An isoleucine on a helix of the target lies at the heart of the site, where the starting nanobody meets it with both framework and loop residues. The target is the energy transducer TonB from Erythrobacter sp. EC-HK427, possibly a single domain of it. All structures and outcomes here come from computation, and none has been measured experimentally.

Target sequence: MASPLDTQSLATRIIGSYPSQAMRAGQEGTVGVQVTISTTGSVTRCVVTSSSGYPILDAAACDVMERHAVFAPARNRAGDPVEGLFSTSVTYALD

Starting nanobody: EVQLVESGGGLVQPGGSLRLSCAASGYTLSSYAMGWYRQAPGKGREFVAAISNRGSTIYADSVKGRFTISRDNSKNTVYLQMNSLRAEDTAVYYCAALSRTPSSKLYWGQGTQVTVSS

Predicted complex (target, then binder):
Amino acid sequence: MASPLDTQSLATRIIGSYPSQAMRAGQEGTVGVQVTISTTGSVTRCVVTSSSGYPILDAAACDVMERHAVFAPARNRAGDPVEGLFSTSVTYALD
Amino acid sequence: EVQLVESGGGLVQPGGSLRLSCAASGYTLSSYAMGWYRQAPGKGREFVAAISNRGSTIYADSVKGRFTISRDNSKNTVYLQMNSLRAEDTAVYYCAALSRTPSSKLYWGQGTQVTVSS
Repeated sequence: MASPLDTQSLATRIIGSYPSQAMRAGQEGTVGVQVTISTTGSVTRCVVTSSSGYPILDAAACDVMERHAVFAPARNRAGDPVEGLFSTSVTYALD
Repeated sequence: EVQLVESGGGLVQPGGSLRLSCAASGYTLSSYAMGWYRQAPGKGREFVAAISNRGSTIYADSVKGRFTISRDNSKNTVYLQMNSLRAEDTAVYYCAALSRTPSSKLYWGQGTQVTVSS
């Protein structure tokens, strides 16, 4: 099972990922995502599994994961790295 | 729930400096990534700077070289040192925190006013 690495600055990138257009429009919500993690630990695909109701927020969550998230790859019983999945969510709120 | 309190805003002349502080009551911030946003009159909030729980930093291009985000975990406080201030830096500055639970949520402070004016 793939797991996120604590040494990455993903959290700072999530803080900065709230789109300014969405903030001006007062758009808030929670984006559920599932990412595919390569055998090297990079994100190769992000799918929105639960929409916030706003495509700009949905896109922002997947974009930040695709650009900045790094994982320890999943491993089979022999210890070899294999492709894996990881699910999480990002909540964009103004108050 | 996390409650964040900013302080240190005020009126300053162009070229001057201010240091903003952000603290949380009843919560330890050392495990949180923290950041600053600002909102000028008639504009949306814009990102300023962020710092990870381990101290790595990122900055908006408009403030690089002038602003420094830092943290002092012994005081449970995050700072924004603002140097070489310009009229364009006039805004309400908001502290932000990101939870480290399996899902991430942004929390905001109430804001502190910075006015750069002669």

Numbering runs sequentially along each chain rather than by an antibody scheme. The central isoleucine, target Ile15, touches binder Tyr37, Ala50, Leu98 and Leu106. Nearby, the CDR3 backbone pairs with a target strand at Ser89 and Thr91. Every substitution is made in the binder, on the running best, which is initially the starting design.

## Variant 1: positions 51 and 102

This variant combines p.Ile51Leu in CDR2 with p.Pro102Leu in CDR3, where the original residues only graze target Thr12 and Thr88, respectively. It underperforms severely in silico and is discarded. No reliable binding pose emerges. Altered loop shape could be responsible, but neither substitution can be singled out.

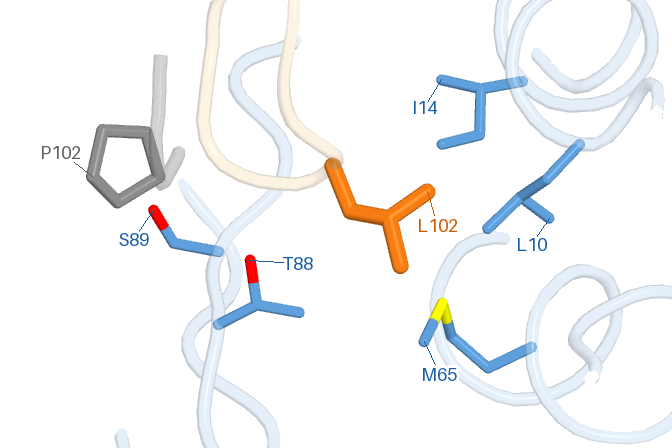
The p.Pro102Leu variant is laid onto the earlier pose near Thr88 and Ser89, with the old side chain gray, the new one orange and target residues blue. In every panel, a dashed line is a polar contact in that particular model; the discussion ignores those that don't recur across predictions.

## Variant 2: position 52

In CDR2, p.Ser52Thr adds a methyl group to a serine in marginal contact with target Thr12. The change is predicted to impair binding greatly, and the starting design stays. The model cannot place the nanobody with confidence, so contacts offer no explanation.

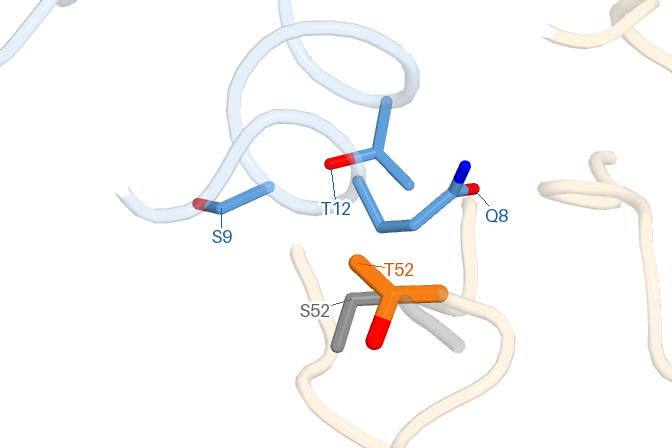
The p.Ser52Thr substitution is shown with target Gln8, Ser9 and Thr12.

## Variant 3: position 54

CDR2 Arg54, which brushes target Asp6, is shortened by p.Arg54Ser. The variant underperforms in silico and is dropped. Its pose is uncertain, though losing a positive charge near the aspartate may contribute.

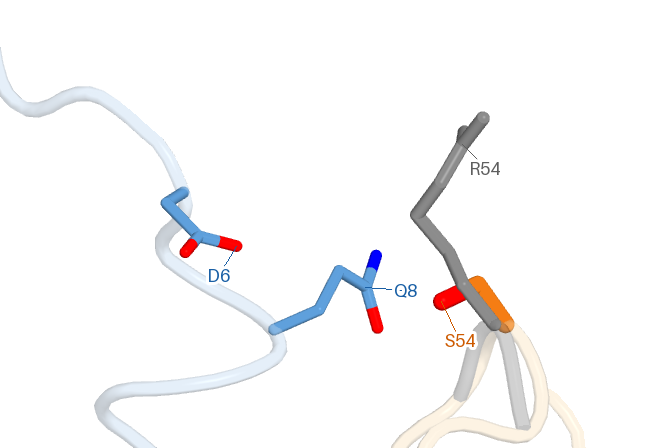
Target Asp6 and Gln8 are drawn beside p.Arg54Ser.

## Variant 4: position 105

The substitution p.Lys105Gln neutralizes a CDR3 residue resting against target Thr91. It is predicted to impair binding, so lysine remains. Glutamine keeps that contact, and binder Asn53 gains a backbone hydrogen bond to target Gln8. These contacts do not account for the decline.

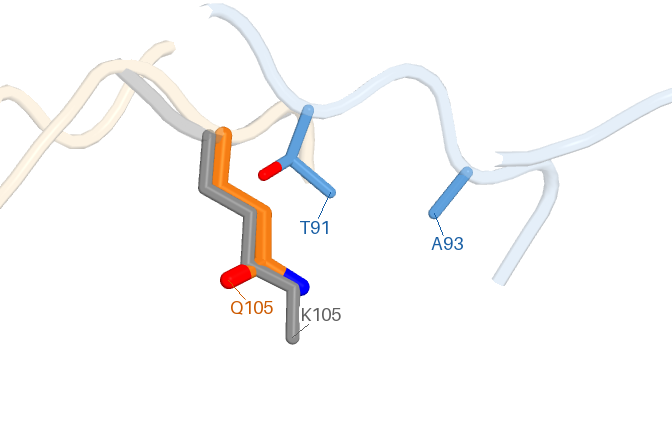
The p.Lys105Gln substitution appears with target Thr91 and Ala93.

## Variant 5: positions 100 and 106

CDR3 receives p.Arg100Phe and p.Leu106Phe together. Arg100 has no persistent target contact, while Leu106 touches target Ile15 and Tyr18 and pairs with the Thr91 backbone. The pair outperforms the starting design in silico and becomes the running best.

Phe100 settles against target Pro4, Thr7, Leu10, Ile14 and Phe86. Phe106 keeps the leucine's contacts and adds target Ile14 and Tyr92. Burial of this largely nonpolar surface probably outweighs the contacts lost at binder Ala50 and Ser103, although this variant cannot divide the credit.

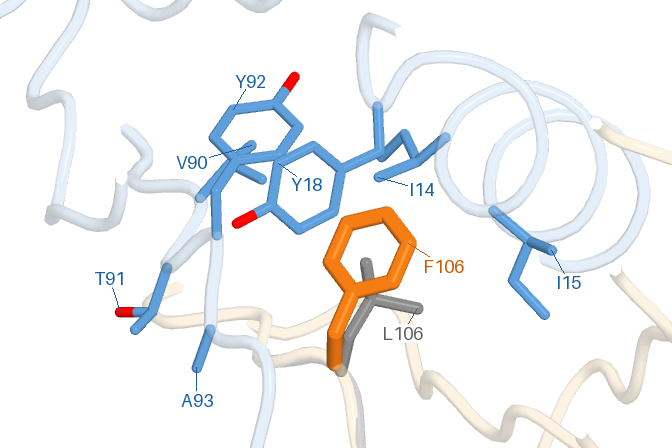
The p.Leu106Phe substitution is shown among target Ile14, Ile15, Tyr18 and Tyr92.

## Variant 6: position 103

CDR3 Ser103 now hydrogen-bonds to target Ser89, and p.Ser103His gives it a larger polar side chain. This is predicted to improve binding and is carried forward. Histidine retains the bond, and framework Gly42 gains a backbone hydrogen bond to target Arg24. The local contacts leave the gain unexplained.

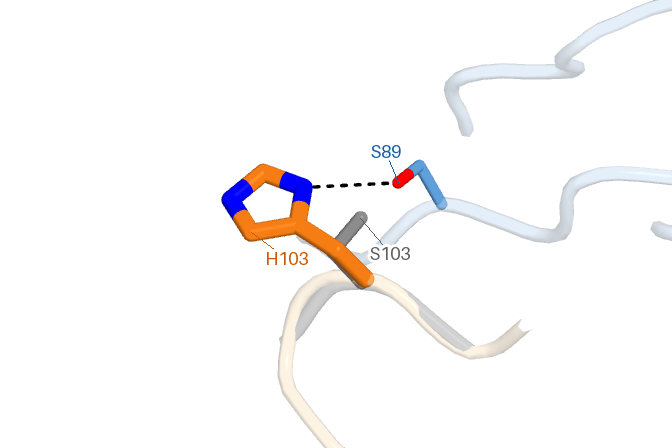
Target Ser89 is drawn beside p.Ser103His.

## Variant 7: position 106

The reversion p.Phe106Leu removes the ring lying against target Ile14, Ile15, Tyr18 and Tyr92. Predicted binding is essentially unchanged, and Phe106 stays. Leucine gives up Ile14 and Tyr92 but keeps the backbone pairing with target Thr91. Elsewhere, binder Ser56 bonds to target Ser9 and the Gly42 bond disappears. The tie suggests that Phe100 supplies most of the gain in variant 5.

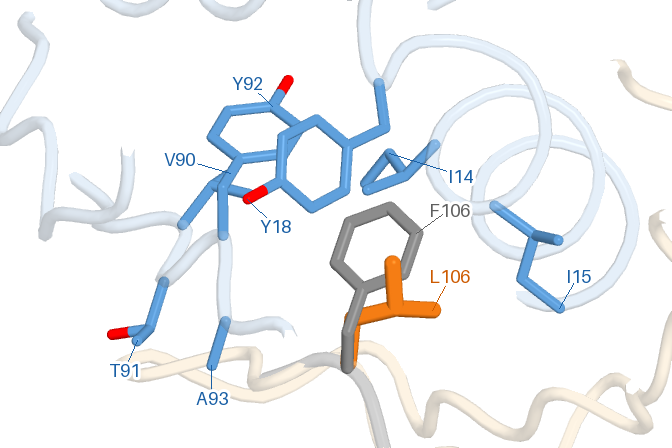
The p.Phe106Leu substitution appears with target Ile14, Ile15, Tyr18 and Tyr92.

## Variant 8: position 52

Here p.Ser52Thr is applied to the running best, in which Ser52 lies against target Gln8. The variant outperforms its parent in silico and replaces it.

Threonine keeps that contact, and binder Asn53 now bonds to Gln8 through backbone instead. Binder Phe47 reaches target Ile15 and Phe100 reaches target Met65, while the Gly42 bond is lost. Given variant 2, the methyl group may help only once the altered CDR3 anchors the complex.

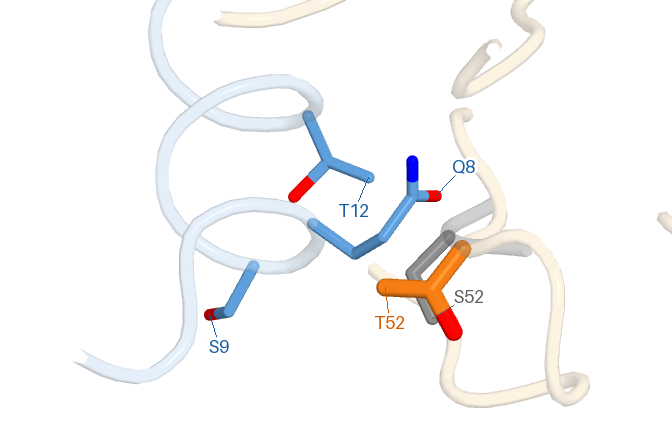
The p.Ser52Thr substitution is shown near target Gln8, Ser9 and Thr12.

## Variant 9: position 33

In CDR1, p.Ala33Leu enlarges a residue that sits against target Ala11 and Thr12. A large impairment of binding is predicted, and alanine is retained. No dependable pose is found, plausibly because leucine cannot fit so close to the helix.

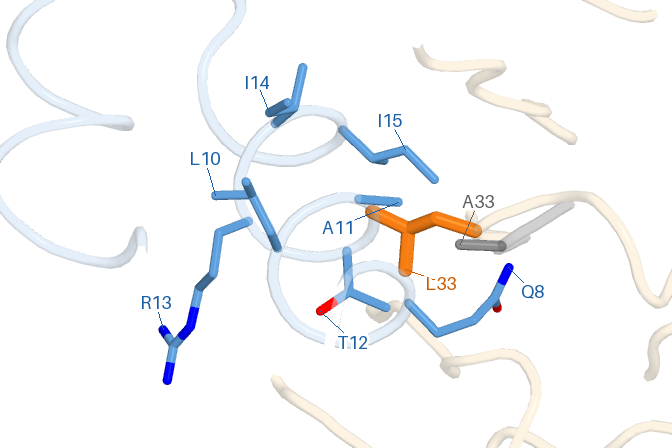
The p.Ala33Leu variant is laid onto the earlier pose beside target Ala11 and Thr12.

## Variant 10: positions 33 and 106

This variant pairs p.Ala33Val, facing target Ala11 and Thr12, with p.Phe106Leu, facing target Ile14, Ile15, Tyr18 and Tyr92. It underperforms by a wide margin in silico and is set aside.

Neither new residue holds a stable contact. Binder Tyr37 and Phe47 stop packing against target Ile15, and binder Ala50 leaves target Thr12. Since Leu106 is tolerated in variant 7, crowding by the branched valine is the likelier cause, though it is not tested alone.

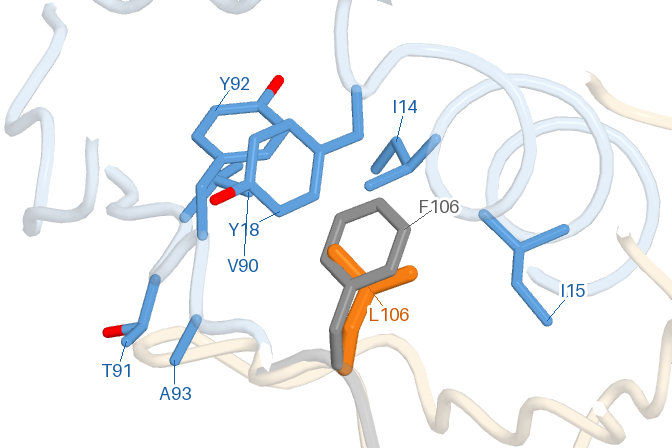
Target Ile14, Ile15, Tyr18 and Tyr92 are drawn around p.Phe106Leu.

## Variant 11: position 35

The substitution p.Gly35Glu puts a charged side chain on a CDR1 glycine that just reaches target Ile15. It is predicted to impair binding severely and is not kept. The pose becomes unreliable. Glutamate would probably crowd the isoleucine and bury a charge in nonpolar surroundings.

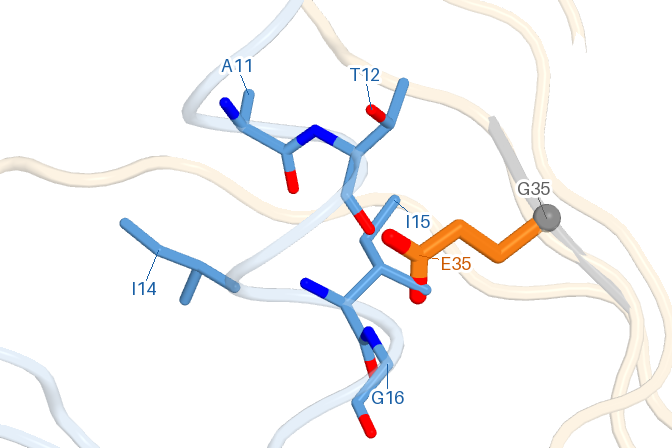
The p.Gly35Glu variant is laid onto the earlier pose near target Ile14, Ile15 and Gly16.

## Variant 12: position 104

CDR3 Ser104, whose backbone pairs with target Ser89 and Thr91, is replaced through p.Ser104Phe. In silico, the variant underperforms heavily, so serine stays.

The pairing survives, and the new ring contacts target Leu10, Ala11, Ile14 and Val90. However, binder Phe100 loses target Leu10, Ile14 and Met65. The rings appear to compete for one hydrophobic patch, and new contacts at binder Ala33 and His103 do not compensate.

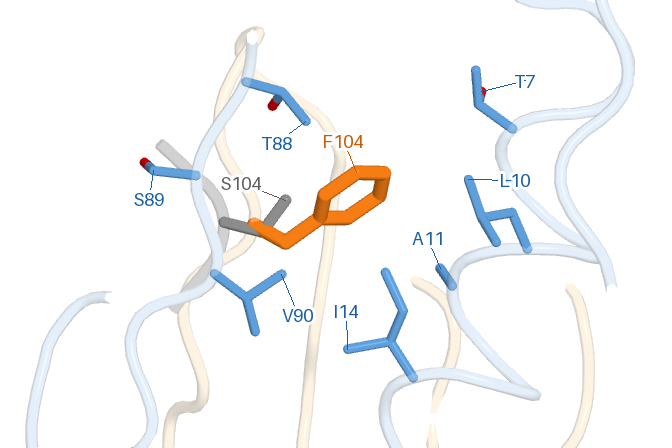
The p.Ser104Phe substitution is shown with target Leu10, Ala11, Ile14 and Val90.

## Variant 13: position 103

With p.His103Asp, an acid replaces the CDR3 histidine bonded to target Ser89. The variant performs on a par with the running best in silico, and histidine remains. Aspartate hydrogen-bonds to target Ser89 and Thr91, while binder Phe100 loses target Met65. Either polar residue seems to suit these hydroxyl-bearing neighbors.

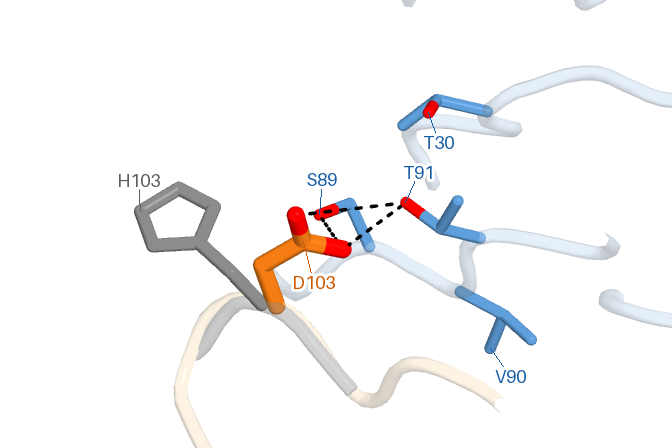
Target Ser89 and Thr91 are drawn beside p.His103Asp.

## Variant 14: position 58

In CDR2, p.Ile58Glu introduces a charge where isoleucine lies across target Thr12 and Arg13. Binding is predicted to be impaired, and the substitution is dropped. Glutamate forms a salt bridge with Arg13 but loses Thr12. The ion pair probably fails to repay the lost nonpolar contact and the cost of shedding water.

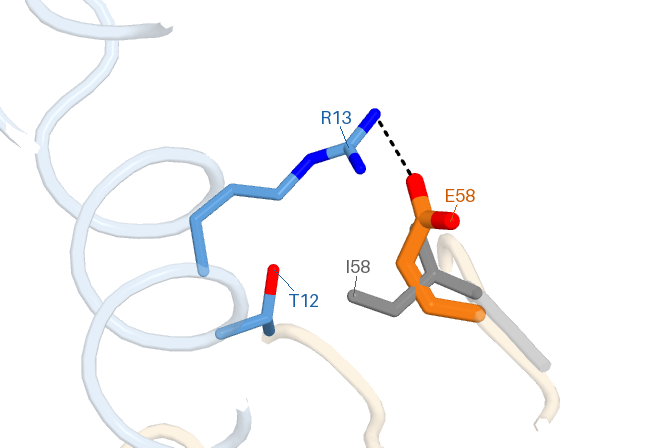
The p.Ile58Glu substitution appears with target Thr12 and Arg13.

## Variant 15: position 98

The isomeric swap p.Leu98Ile alters a CDR3 residue nestled against target Ala11, Ile14 and Ile15. It underperforms markedly in silico, leaving leucine in place. Isoleucine touches the same residues, though framework Arg45 loses its backbone hydrogen bond to target Ser20. Branching nearer the backbone may distort a tight fit, but the contacts alone hardly explain so large an effect.

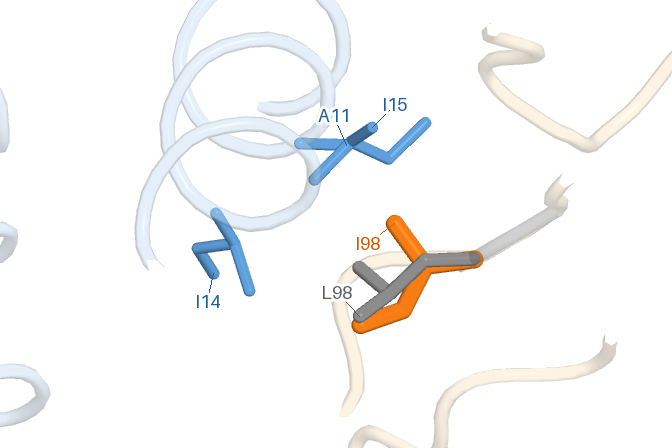
The p.Leu98Ile substitution is shown against target Ala11, Ile14 and Ile15.

## Variant 16: positions 100 and 106

The CDR3 rings change together through p.Phe100Trp and p.Phe106Tyr. Phe100 covers target Pro4, Thr7, Leu10, Ile14, Met65, Phe86 and Thr88, and Phe106 covers target Ile14, Ile15, Tyr18 and Tyr92. The combination is predicted to impair binding greatly, and both phenylalanines stay.

Trp100 gains target Ala11 and a bond to the Ser89 backbone but loses Met65 and Phe86. Tyr106 bonds to the backbone of target Ile14 and Ile15 but loses Tyr92 and the Thr91 pairing. Binder Thr101 and Ser104 also lose backbone bonds to the strand. The larger, more polar rings may pry CDR3 away, though their separate effects are unknown.

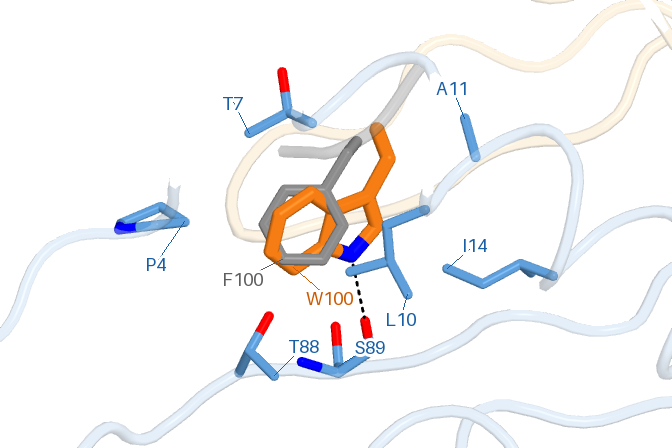
The p.Phe100Trp substitution appears among target Pro4, Thr7, Leu10, Ile14 and Ser89.

## Variant 17: position 102

CDR3 Pro102 makes backbone hydrogen bonds with target Thr88 and Ser89, and p.Pro102His removes its rigid ring. No appreciable change in binding is predicted, so proline is kept. Histidine preserves those bonds, touches target Phe86 and bonds to the Ser87 backbone. Added flexibility may offset these extra contacts.

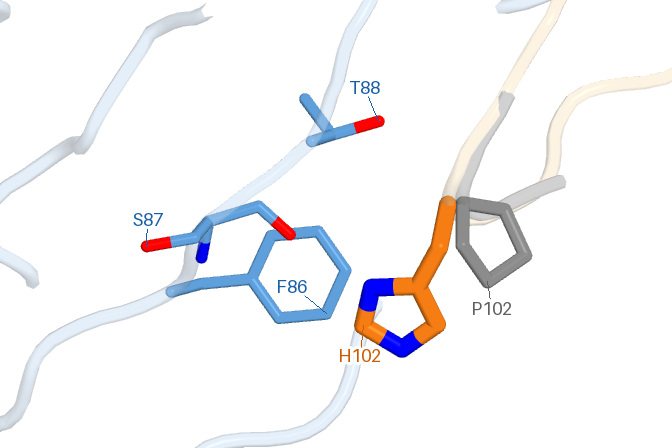
Target Phe86, Ser87 and Thr88 are drawn beside p.Pro102His.

## Variant 18: position 31

In CDR1, p.Ser31Arg lengthens a residue that skims target Gln8. The variant matches the running best in silico and is not adopted. Arg31 gains a backbone hydrogen bond to Gln8, apparently too peripheral to matter.

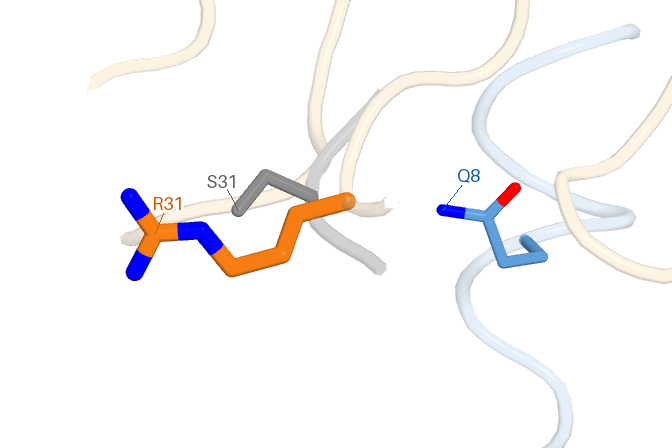
The p.Ser31Arg substitution is shown with target Gln8.

## The resulting design

The overall best is variant 8, carrying p.Ser52Thr, p.Arg100Phe, p.Ser103His and p.Leu106Phe. It far outperforms the starting design in silico, and its interface is predicted with confidence.

Final sequence: EVQLVESGGGLVQPGGSLRLSCAASGYTLSSYAMGWYRQAPGKGREFVAAITNRGSTIYADSVKGRFTISRDNSKNTVYLQMNSLRAEDTAVYYCAALSFTPHSKFYWGQGTQVTVSS

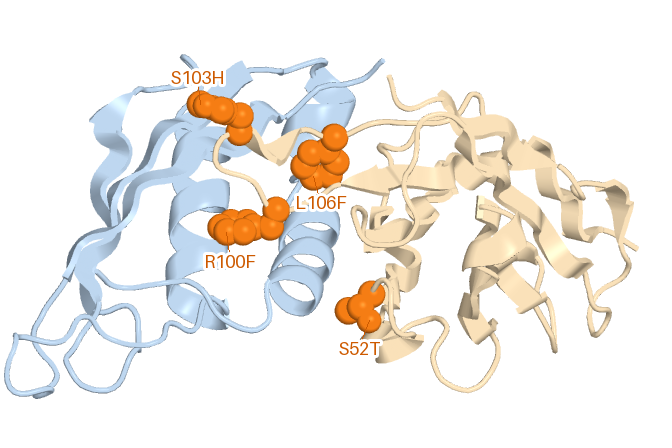
The final complex shows the target in pale blue and the binder in pale orange, with side chains that differ from the start as orange spheres.

## What the predictions favor

The predictions favor close nonpolar packing on the target helix around Ala11, Ile14 and Ile15, together with CDR3 backbone bonds along target Thr88 to Thr91. In the binder, this means leucine at 98, phenylalanine at 100 for the patch around target Leu10 and Phe86, and phenylalanine or leucine at 106. Framework Tyr37, Arg45, Phe47 and Trp108 complete the interface.

Binder positions 33, 35 and 104 are best kept small. Position 103 suits histidine or aspartate, while Ile58, Lys105 and, less certainly, Arg54 are preferred over the replacements tried. Threonine at 52 is favored only alongside the altered CDR3. The predictions argue against bulk or charge pressed into the helix, a ring that competes with Phe100, and polar contacts gained at the expense of packing or strand pairing.